How does a small protein grip a site made of an exposed strand and loops that mix oily and charged side chains? The strand offers backbone hydrogen bonds, while the loops present a patchwork of rings and charges. This is the problem posed by the Ig-like domain of human sodium channel regulatory subunit beta-3.

The target's sequence is ETEAVQGNPMKLRCISCMKREEVEATTVVEWFYRPEGGKDFLIYEYRNGHQEVESPFQGRLQWNGSKDLQDVSITVLNVTLNDSGLYTCNVSREFEFEAHRPFVKTTRLIPLRVTEEAGEDFT

The starting minibinder, 82 residues long, is MSLIEKIKKTIKEVKRLYRSIVDYIELYQEVKDINENNEDKNQTVEPPGGFEEFIEVVKEYIRQTKKLIKLVKKLIKKLLSQ

Backbone model:
């Protein structure tokens, strides 16, 4: 579980290394967000380039991954308490082998809790 | 196409198939390793099919490679008998 303090940037790490030297792959990256009690919806996408996605996060997401799409991390700028929830990183790869095109999908779940201030109550 | 050119073309295809088999096996092994060494329960990798599908793909590549090697042997034998 990842924790963040409101007002700060929060990097959501997603590293999925599957580069093949001899085989090219078509890579699609999708980030989803599920608020508590709600449904998943898309907040960021890479498909033939980085694409703007209409969402409550529009304007607050930065790409922090690599050009070769092995690191597909993003940063949420200026997090708010309403940004708490479950983030899902999907990396889909279709490898271009000679006689077939295997498809591999990597999924990473990142629970995020945003608080007003750092730290914990003493106990 | 000359006999020598046929032999060269067929050998090139054998090399291509061999590369494809190796790359595919390495990809499948990498996916398996990630799933087996997953210390973070929040990560999953969906393979390009089940193990049975993987085996059938490898078998097909091997079958095709054996056919081409048999053809190369036949063509070389024919060339040497000229």
């Amino acid at each position: 579980e990842t924790e963040a303090v409101q007002g700060n940037p929060m990097k959501l790490r997603c590293i999925s290394c599957m580069k093949r030297e001899e085989v090219e792959a078509t890579t699609v990256v999708e980030w989803f967000y599920r608020p508590e009690g709600g449904k998943d919806f898309l907040i960021y996408e890479y498909r033939n380039g980085h694409q703007e996605v209409e969402s409550p996060f529009q304007g607050r997401l930065q790409w922090n991954g690599s050009k070769d799409l092995q690191d597909v991390s993003i940063t949420v700028l200026n997090v708010t308490l309403n940004d708490s929830g479950l983030y899902t990183c999907n990396v889909s790869r279709e490898f271009e082998f000679e006689a077939h095109r295997p498809f591999v999908k990597t999924t990473r779940l990142i629970p995020l809790r945003v608080t007003e201030e750092a730290g914990e109550d003493f106990t | 196409m000359s006999l020598i050119e046929k032999i060269k073309k067929t050998i090139k295809e054998v090399k291509r198939l061999y590369r494809s088999i190796v790359d595919y096996i390495e990809l499948y092994q990498e996916v398996k390793d990630i799933n087996e060494n997953n210390e973070d329960k929040n990560q999953t990798v969906e393979p390009p099919g089940g193990f049975e599908e993987f085996i059938e793909v490898v078998k097909e590549y091997i079958r095709q490679t054996k056919k081409l090697i048999k053809l190369v042997k036949k063509l070389i034998k024919k060339l040497l008998s000229q």

Every structure and binding effect described here is computed rather than measured. The binder's first helix lies across the target loops carrying R20 and F97 to P102, a short strand and its flanking loops pair with target K105 to L109, and the second helix reaches target H100. Each variant is compared with the baseline, the best design so far.

## Positions 31 and 42

Would V31K+N42A hurt how this binder sticks to the target? No, it is actually predicted to help, and becomes the baseline. Lysine in the first helix rests on target V104, as valine does. Alanine in the loop gives up packing against target L109 but keeps the backbone hydrogen bond. Elsewhere, binder S20 gains a hydrogen bond to target H100, among other shifts. Neither mutation can be credited alone.

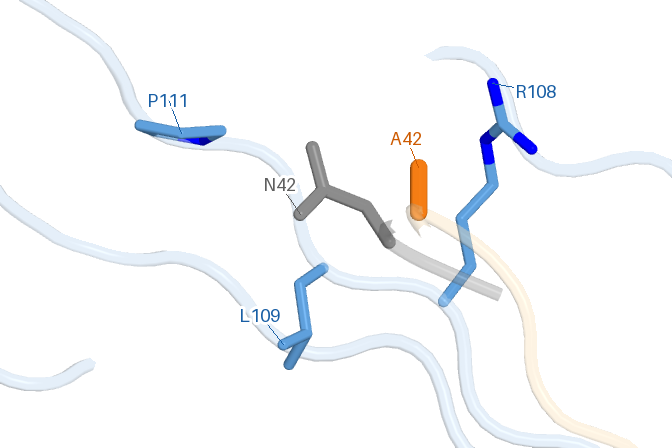
N42A beside target R108, L109 and P111, with the old side chain gray, the new one orange and the target's residues blue. The close-ups each come from a single predicted structure, whose polar contacts are dashed; the text counts only contacts that most of the models share.

## Positions 16 and 43

Is it true that R16M+Q43H would impair recognition? Yes, predicted recognition is severely impaired, with no reliable bound pose. In the baseline, binder R16 hydrogen-bonds to the backbone of target E98, and strand residue Q43 lies against target T106. Methionine's side chain cannot donate that bond, though either mutation could be responsible.

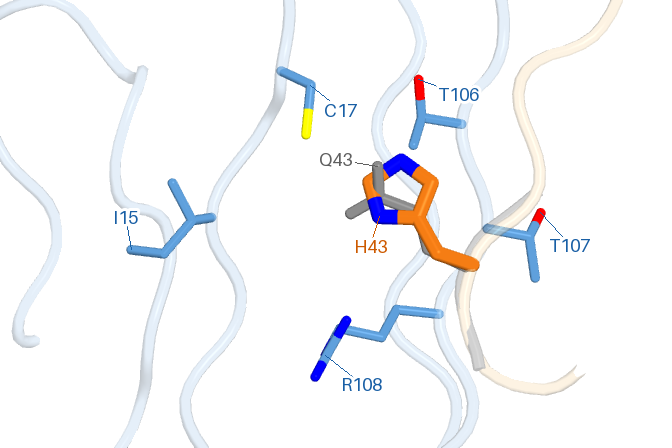
Q43H near target T106, T107 and R108.

## Positions 17, 24 and 43

Does L17F+Y24Q+Q43K improve binding? No, predicted binding is far worse, and the binder's placement becomes uncertain. Beforehand, binder L17 grazes target A99, Y24 leans on target H100 and P102, and Q43 meets target T106. Losing the tyrosine ring is one plausible cause among several.

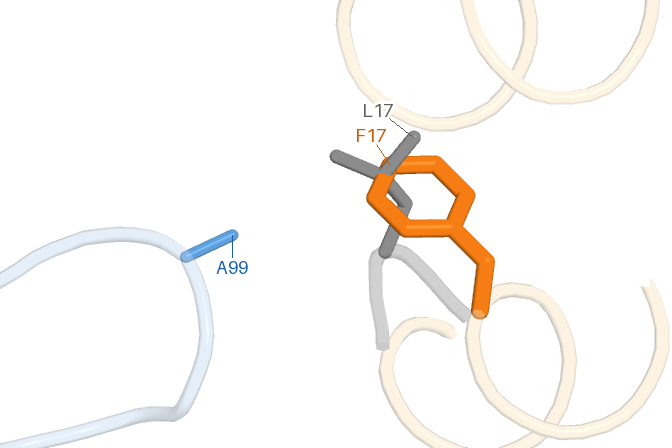
L17F near target A99, overlaid on the baseline pose.

## Threonine at 23

Would D23T weaken the grip? Yes, it is predicted to weaken it greatly. The first-helix aspartate sits against target F97, whereas the variant has no dependable pose. Threonine branches next to the backbone, which may suit this helical position poorly.

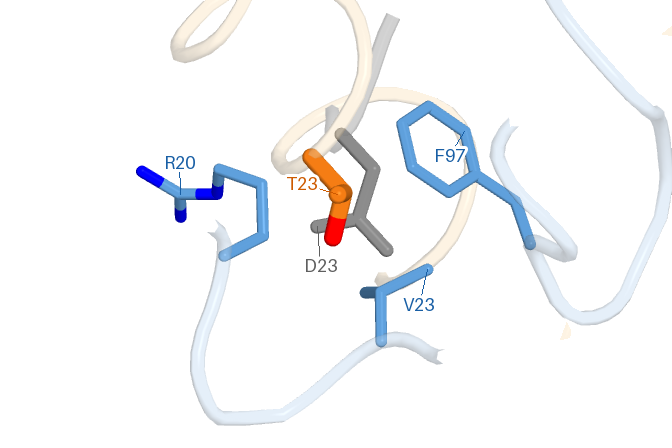
D23T with target R20, V23 and F97.

## Tyrosine at 19

R19Y would impair recognition: true? True, and badly, according to the prediction. Arginine on the first helix touches target E98, but with tyrosine no convincing complex emerges. A bulky neutral ring is probably a poor replacement for a flexible positive chain beside an acid.

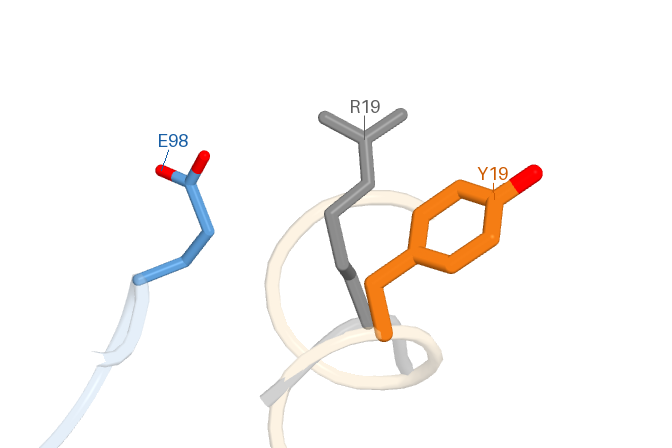
R19Y near target E98, overlaid on the baseline pose.

## Tryptophan at 26

Does E26W make the binder hold tighter? No, predicted binding stays about the same, and the baseline stands. This first-helix position trades a salt bridge with target R20 for packing against target K19 and R20. A ring lying along their long side chains may roughly repay the lost charge pair.

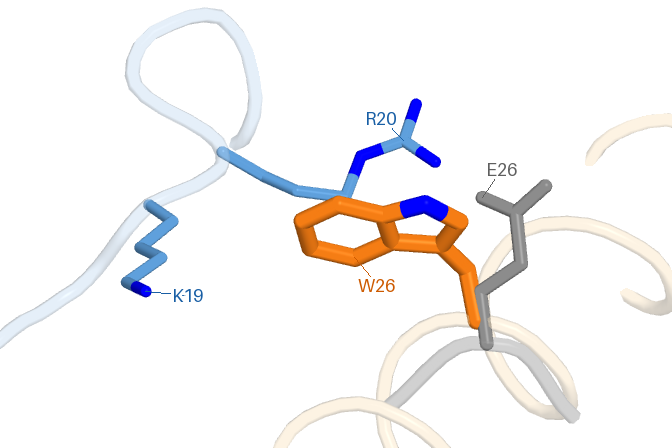
E26W beside target K19 and R20.

## Isoleucine at 24

Would Y24I hurt binding? Yes, the predicted damage is large, leaving no trustworthy pose. Tyrosine covers target H100 and P102, both rings that suit a flat aromatic partner. Isoleucine is shorter and branched, so oiliness alone appears insufficient here.

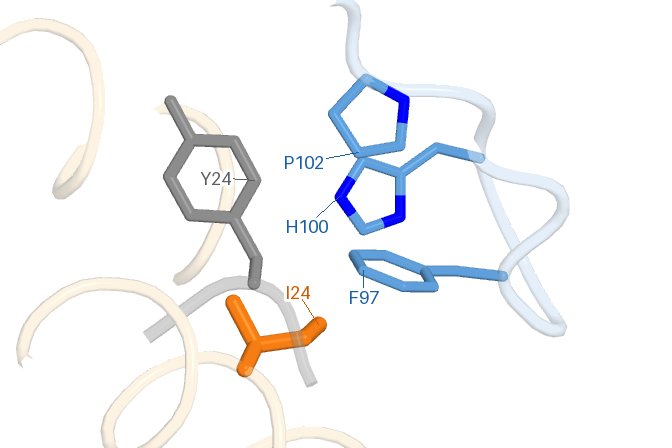
Y24I near target F97, H100 and P102, overlaid on the baseline pose.

## Leucine at 26

Is it true that E26L would impair recognition? No, recognition is predicted to improve, and the mutation joins the baseline. The salt bridge with target R20 disappears, and leucine only brushes that residue. The contacts do not explain the gain, although leucine's liking for helices may contribute.

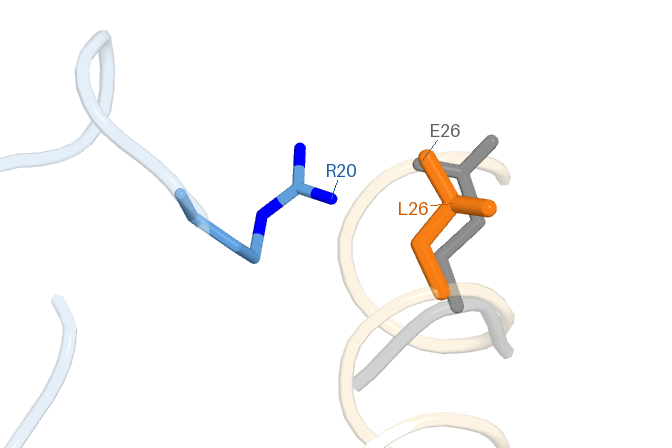
E26L beside target R20.

## Positions 24 and 26

Does Y24F+L26E strengthen binding? No, computed binding falls sharply, with no settled pose. In the baseline, Y24 contacts target F97, H100 and P102, while L26 skims target R20. Earlier designs dock with glutamate at 26, so suspicion falls on the missing tyrosine hydroxyl, though it has no identified hydrogen bond to the target and Y24F is not tested alone.

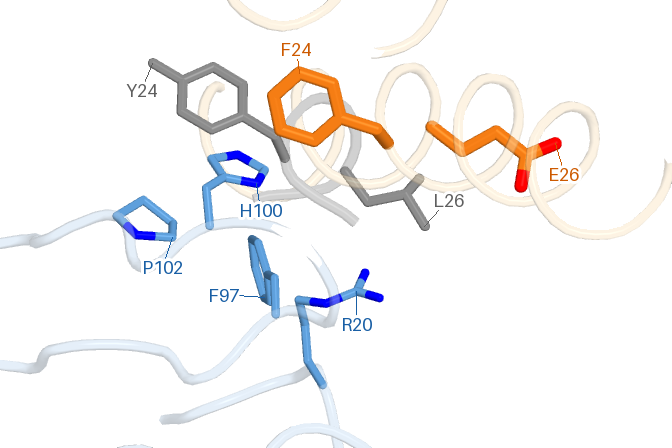
Y24F+L26E near target R20, F97, H100 and P102, overlaid on the baseline pose.

## Asparagine at 42

Would A42N loosen the binder's hold? No, little effect is expected, and the baseline keeps alanine. Asparagine restores packing against target L109, while binder L27 loses touch with target P102. Both residues make the backbone hydrogen bond to target L109, which may be what matters most here.

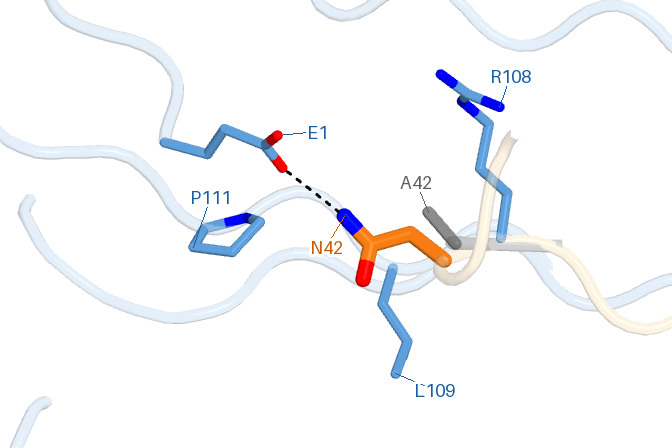
A42N with target R108, L109 and P111.

## Leucine at 43

Q43L would impair recognition: true? True, the predicted loss is large, and the binder cannot be placed reliably. Glutamine in this baseline touches target T106 and hydrogen-bonds to target R108. Leucine's side chain cannot form that bond, which may matter in this particular sequence.

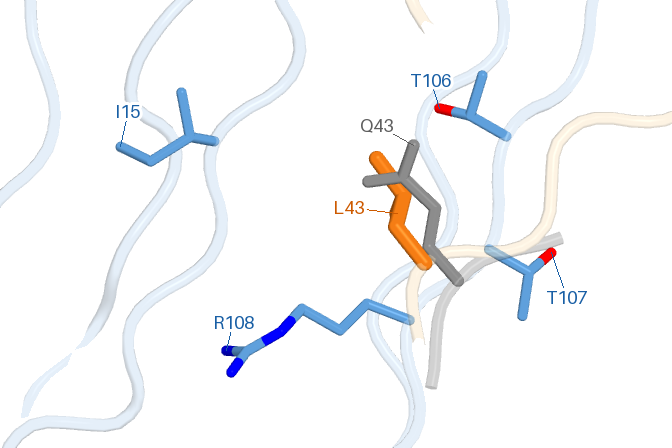
Q43L near target I15, T106, T107 and R108.

## Positions 42, 43 and 80

Does A42N+Q43L+L80K make binding better? Yes, predicted binding goes up, and all three enter the baseline. Binder N42 adds packing against target L109. L43 lies against target R108, replacing glutamine's hydrogen bond there and its contact with target T106. Position 80, on the second helix, has no lasting target contact before or after.

Separately, A42N is neutral and Q43L very harmful, so the effect of leucine seems to depend on its company. The contacts cannot tell us whether N42, K80 or both make the difference.

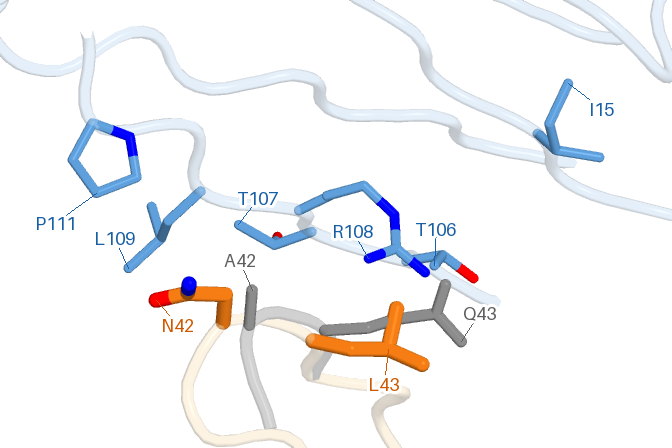
A42N+Q43L along target T106 to L109.

## Positions 46 and 54

Would E46L+F54L hurt how the binder sticks? Yes, it is predicted to hurt a great deal, and no credible pose remains. Loop residue E46 lies against target K105 and pairs with its backbone, while second-helix F54 touches target H100. Removing an acid beside lysine, or a ring beside histidine, could each be costly.

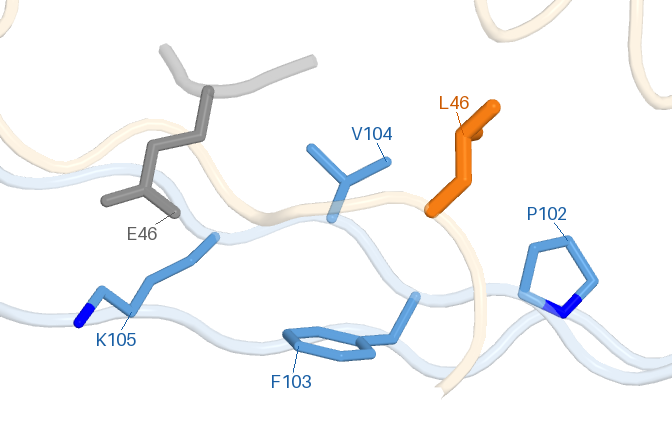
E46L near target P102 to K105, overlaid on the baseline pose.

## Glutamate at 26

Is it true that L26E would impair recognition? No, modelled recognition stays steady, and leucine is retained. Here leucine makes no consistent target contact, while glutamate recovers the salt bridge with target R20. Leucine's earlier advantage apparently depends on the surrounding sequence.

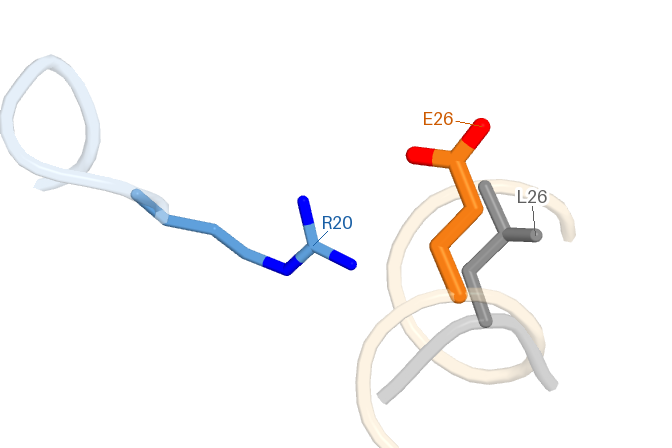
L26E beside target R20.

## Positions 16, 23 and 46

Does R16Q+D23L+E46K improve the grip? No, binding is predicted to be much worse, without a clear docking position. Beforehand, binder R16 engages target E98 and A99, D23 touches target F97, and E46 pairs with target K105. Putting lysine beside lysine and removing a positive charge near glutamate both look unfavorable, but the three effects cannot be separated.

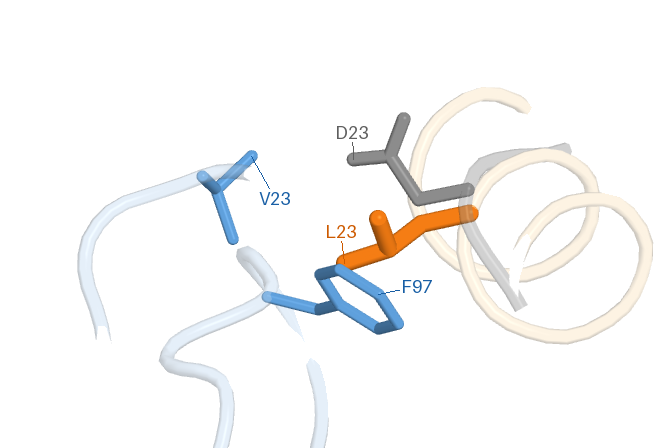
D23L near target V23 and F97, overlaid on the baseline pose.

## Valine at 31

Would K31V hurt binding? No, it is actually expected to help, and valine returns to the baseline. Both residues touch target V104, and binder V45 regains contact with target T106. A compact nonpolar side chain plausibly suits this oily spot better. Lysine's arrival in a successful pair is thus no proof of its own worth.

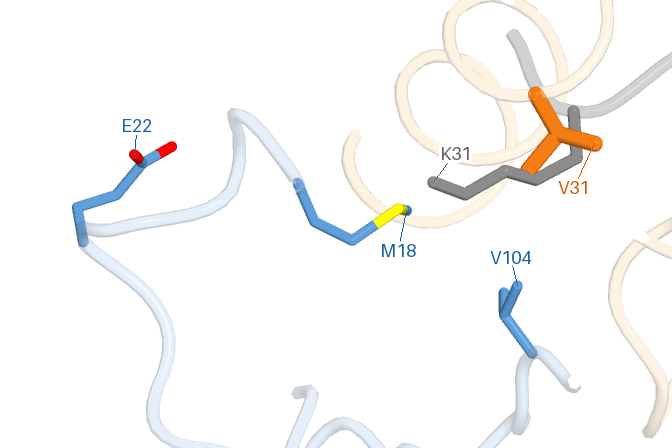
K31V with target M18, E22 and V104.

## Methionine at 23

D23M would impair recognition: true? Not true; predicted recognition holds steady, and aspartate stays. Methionine keeps the contact with target F97 but loses aspartate's salt bridge with target R20, and binder L26 also leaves that arginine. Set beside threonine's result, this suggests that shape matters more than charge here.

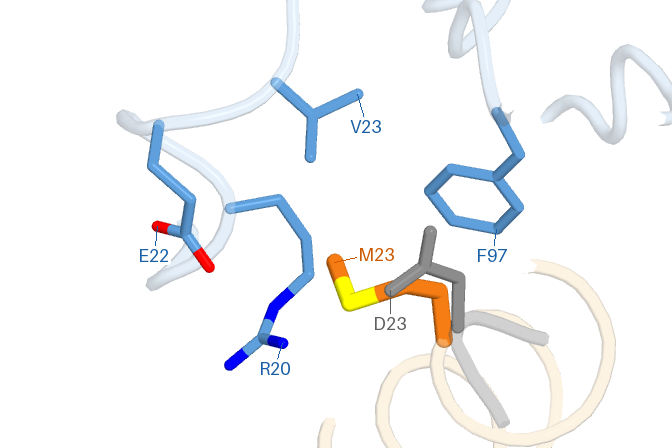
D23M with target R20, E22, V23 and F97.

## Lysine at 19

Does R19K make the binder hold better? No, computed binding is about the same, so arginine remains. Lysine still touches target E98, though without the salt bridge, and binder S20 gains a hydrogen bond to the backbone of target H100. Unlike tyrosine, lysine preserves a flexible positive chain, which may be enough.

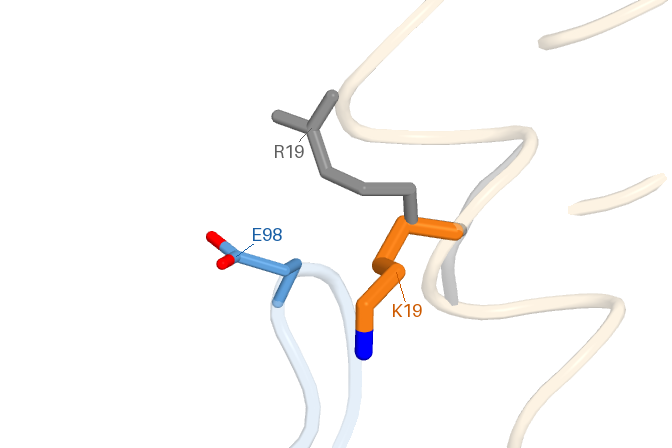
R19K beside target E98.

## What this target wants

The best design carries E26L+Q43L+L80K relative to the start. It is predicted to bind far better, with a confidently modelled interface.

Its sequence is MSLIEKIKKTIKEVKRLYRSIVDYILLYQEVKDINENNEDKNLTVEPPGGFEEFIEVVKEYIRQTKKLIKLVKKLIKKLKSQ

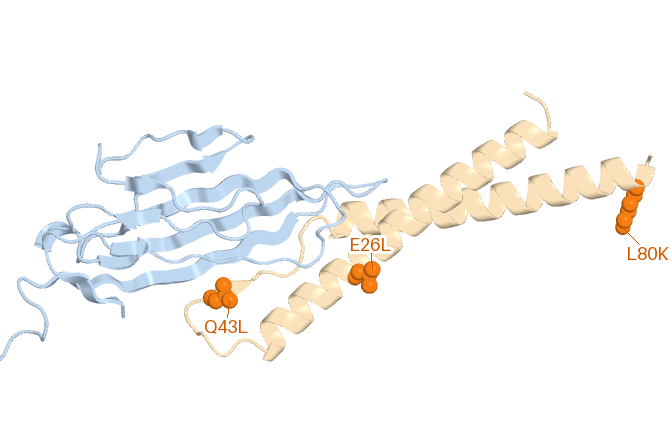
The final complex, with the target pale blue, the binder pale orange and the side chains of E26L+Q43L+L80K as orange spheres.

Along the binder's first helix, the predictions favor arginine at 16 and arginine or lysine at 19 beside target E98, aspartate or methionine at 23 against target F97, and tyrosine at 24 over target H100 and P102. Binder L27 covers target F95, F97 and V104, and valine is preferred to lysine at 31. Position 26 is tolerant, with leucine matching or beating glutamate.

Along the target's strand, binder N42, T44, E46 and G49 make backbone hydrogen bonds to target L109, T107, K105 and F103, respectively. Binder D40 forms a salt bridge with target R108, while E53, F54 and V57 on the second helix gather around target H100.

The predictions argue against tyrosine at binder position 19, threonine at 23 and replacing Y24. Changes at 16, 46 and 54 look risky, though they are only tested in combinations. Leucine at 43 is favored only alongside N42 and K80, so the three are best carried together.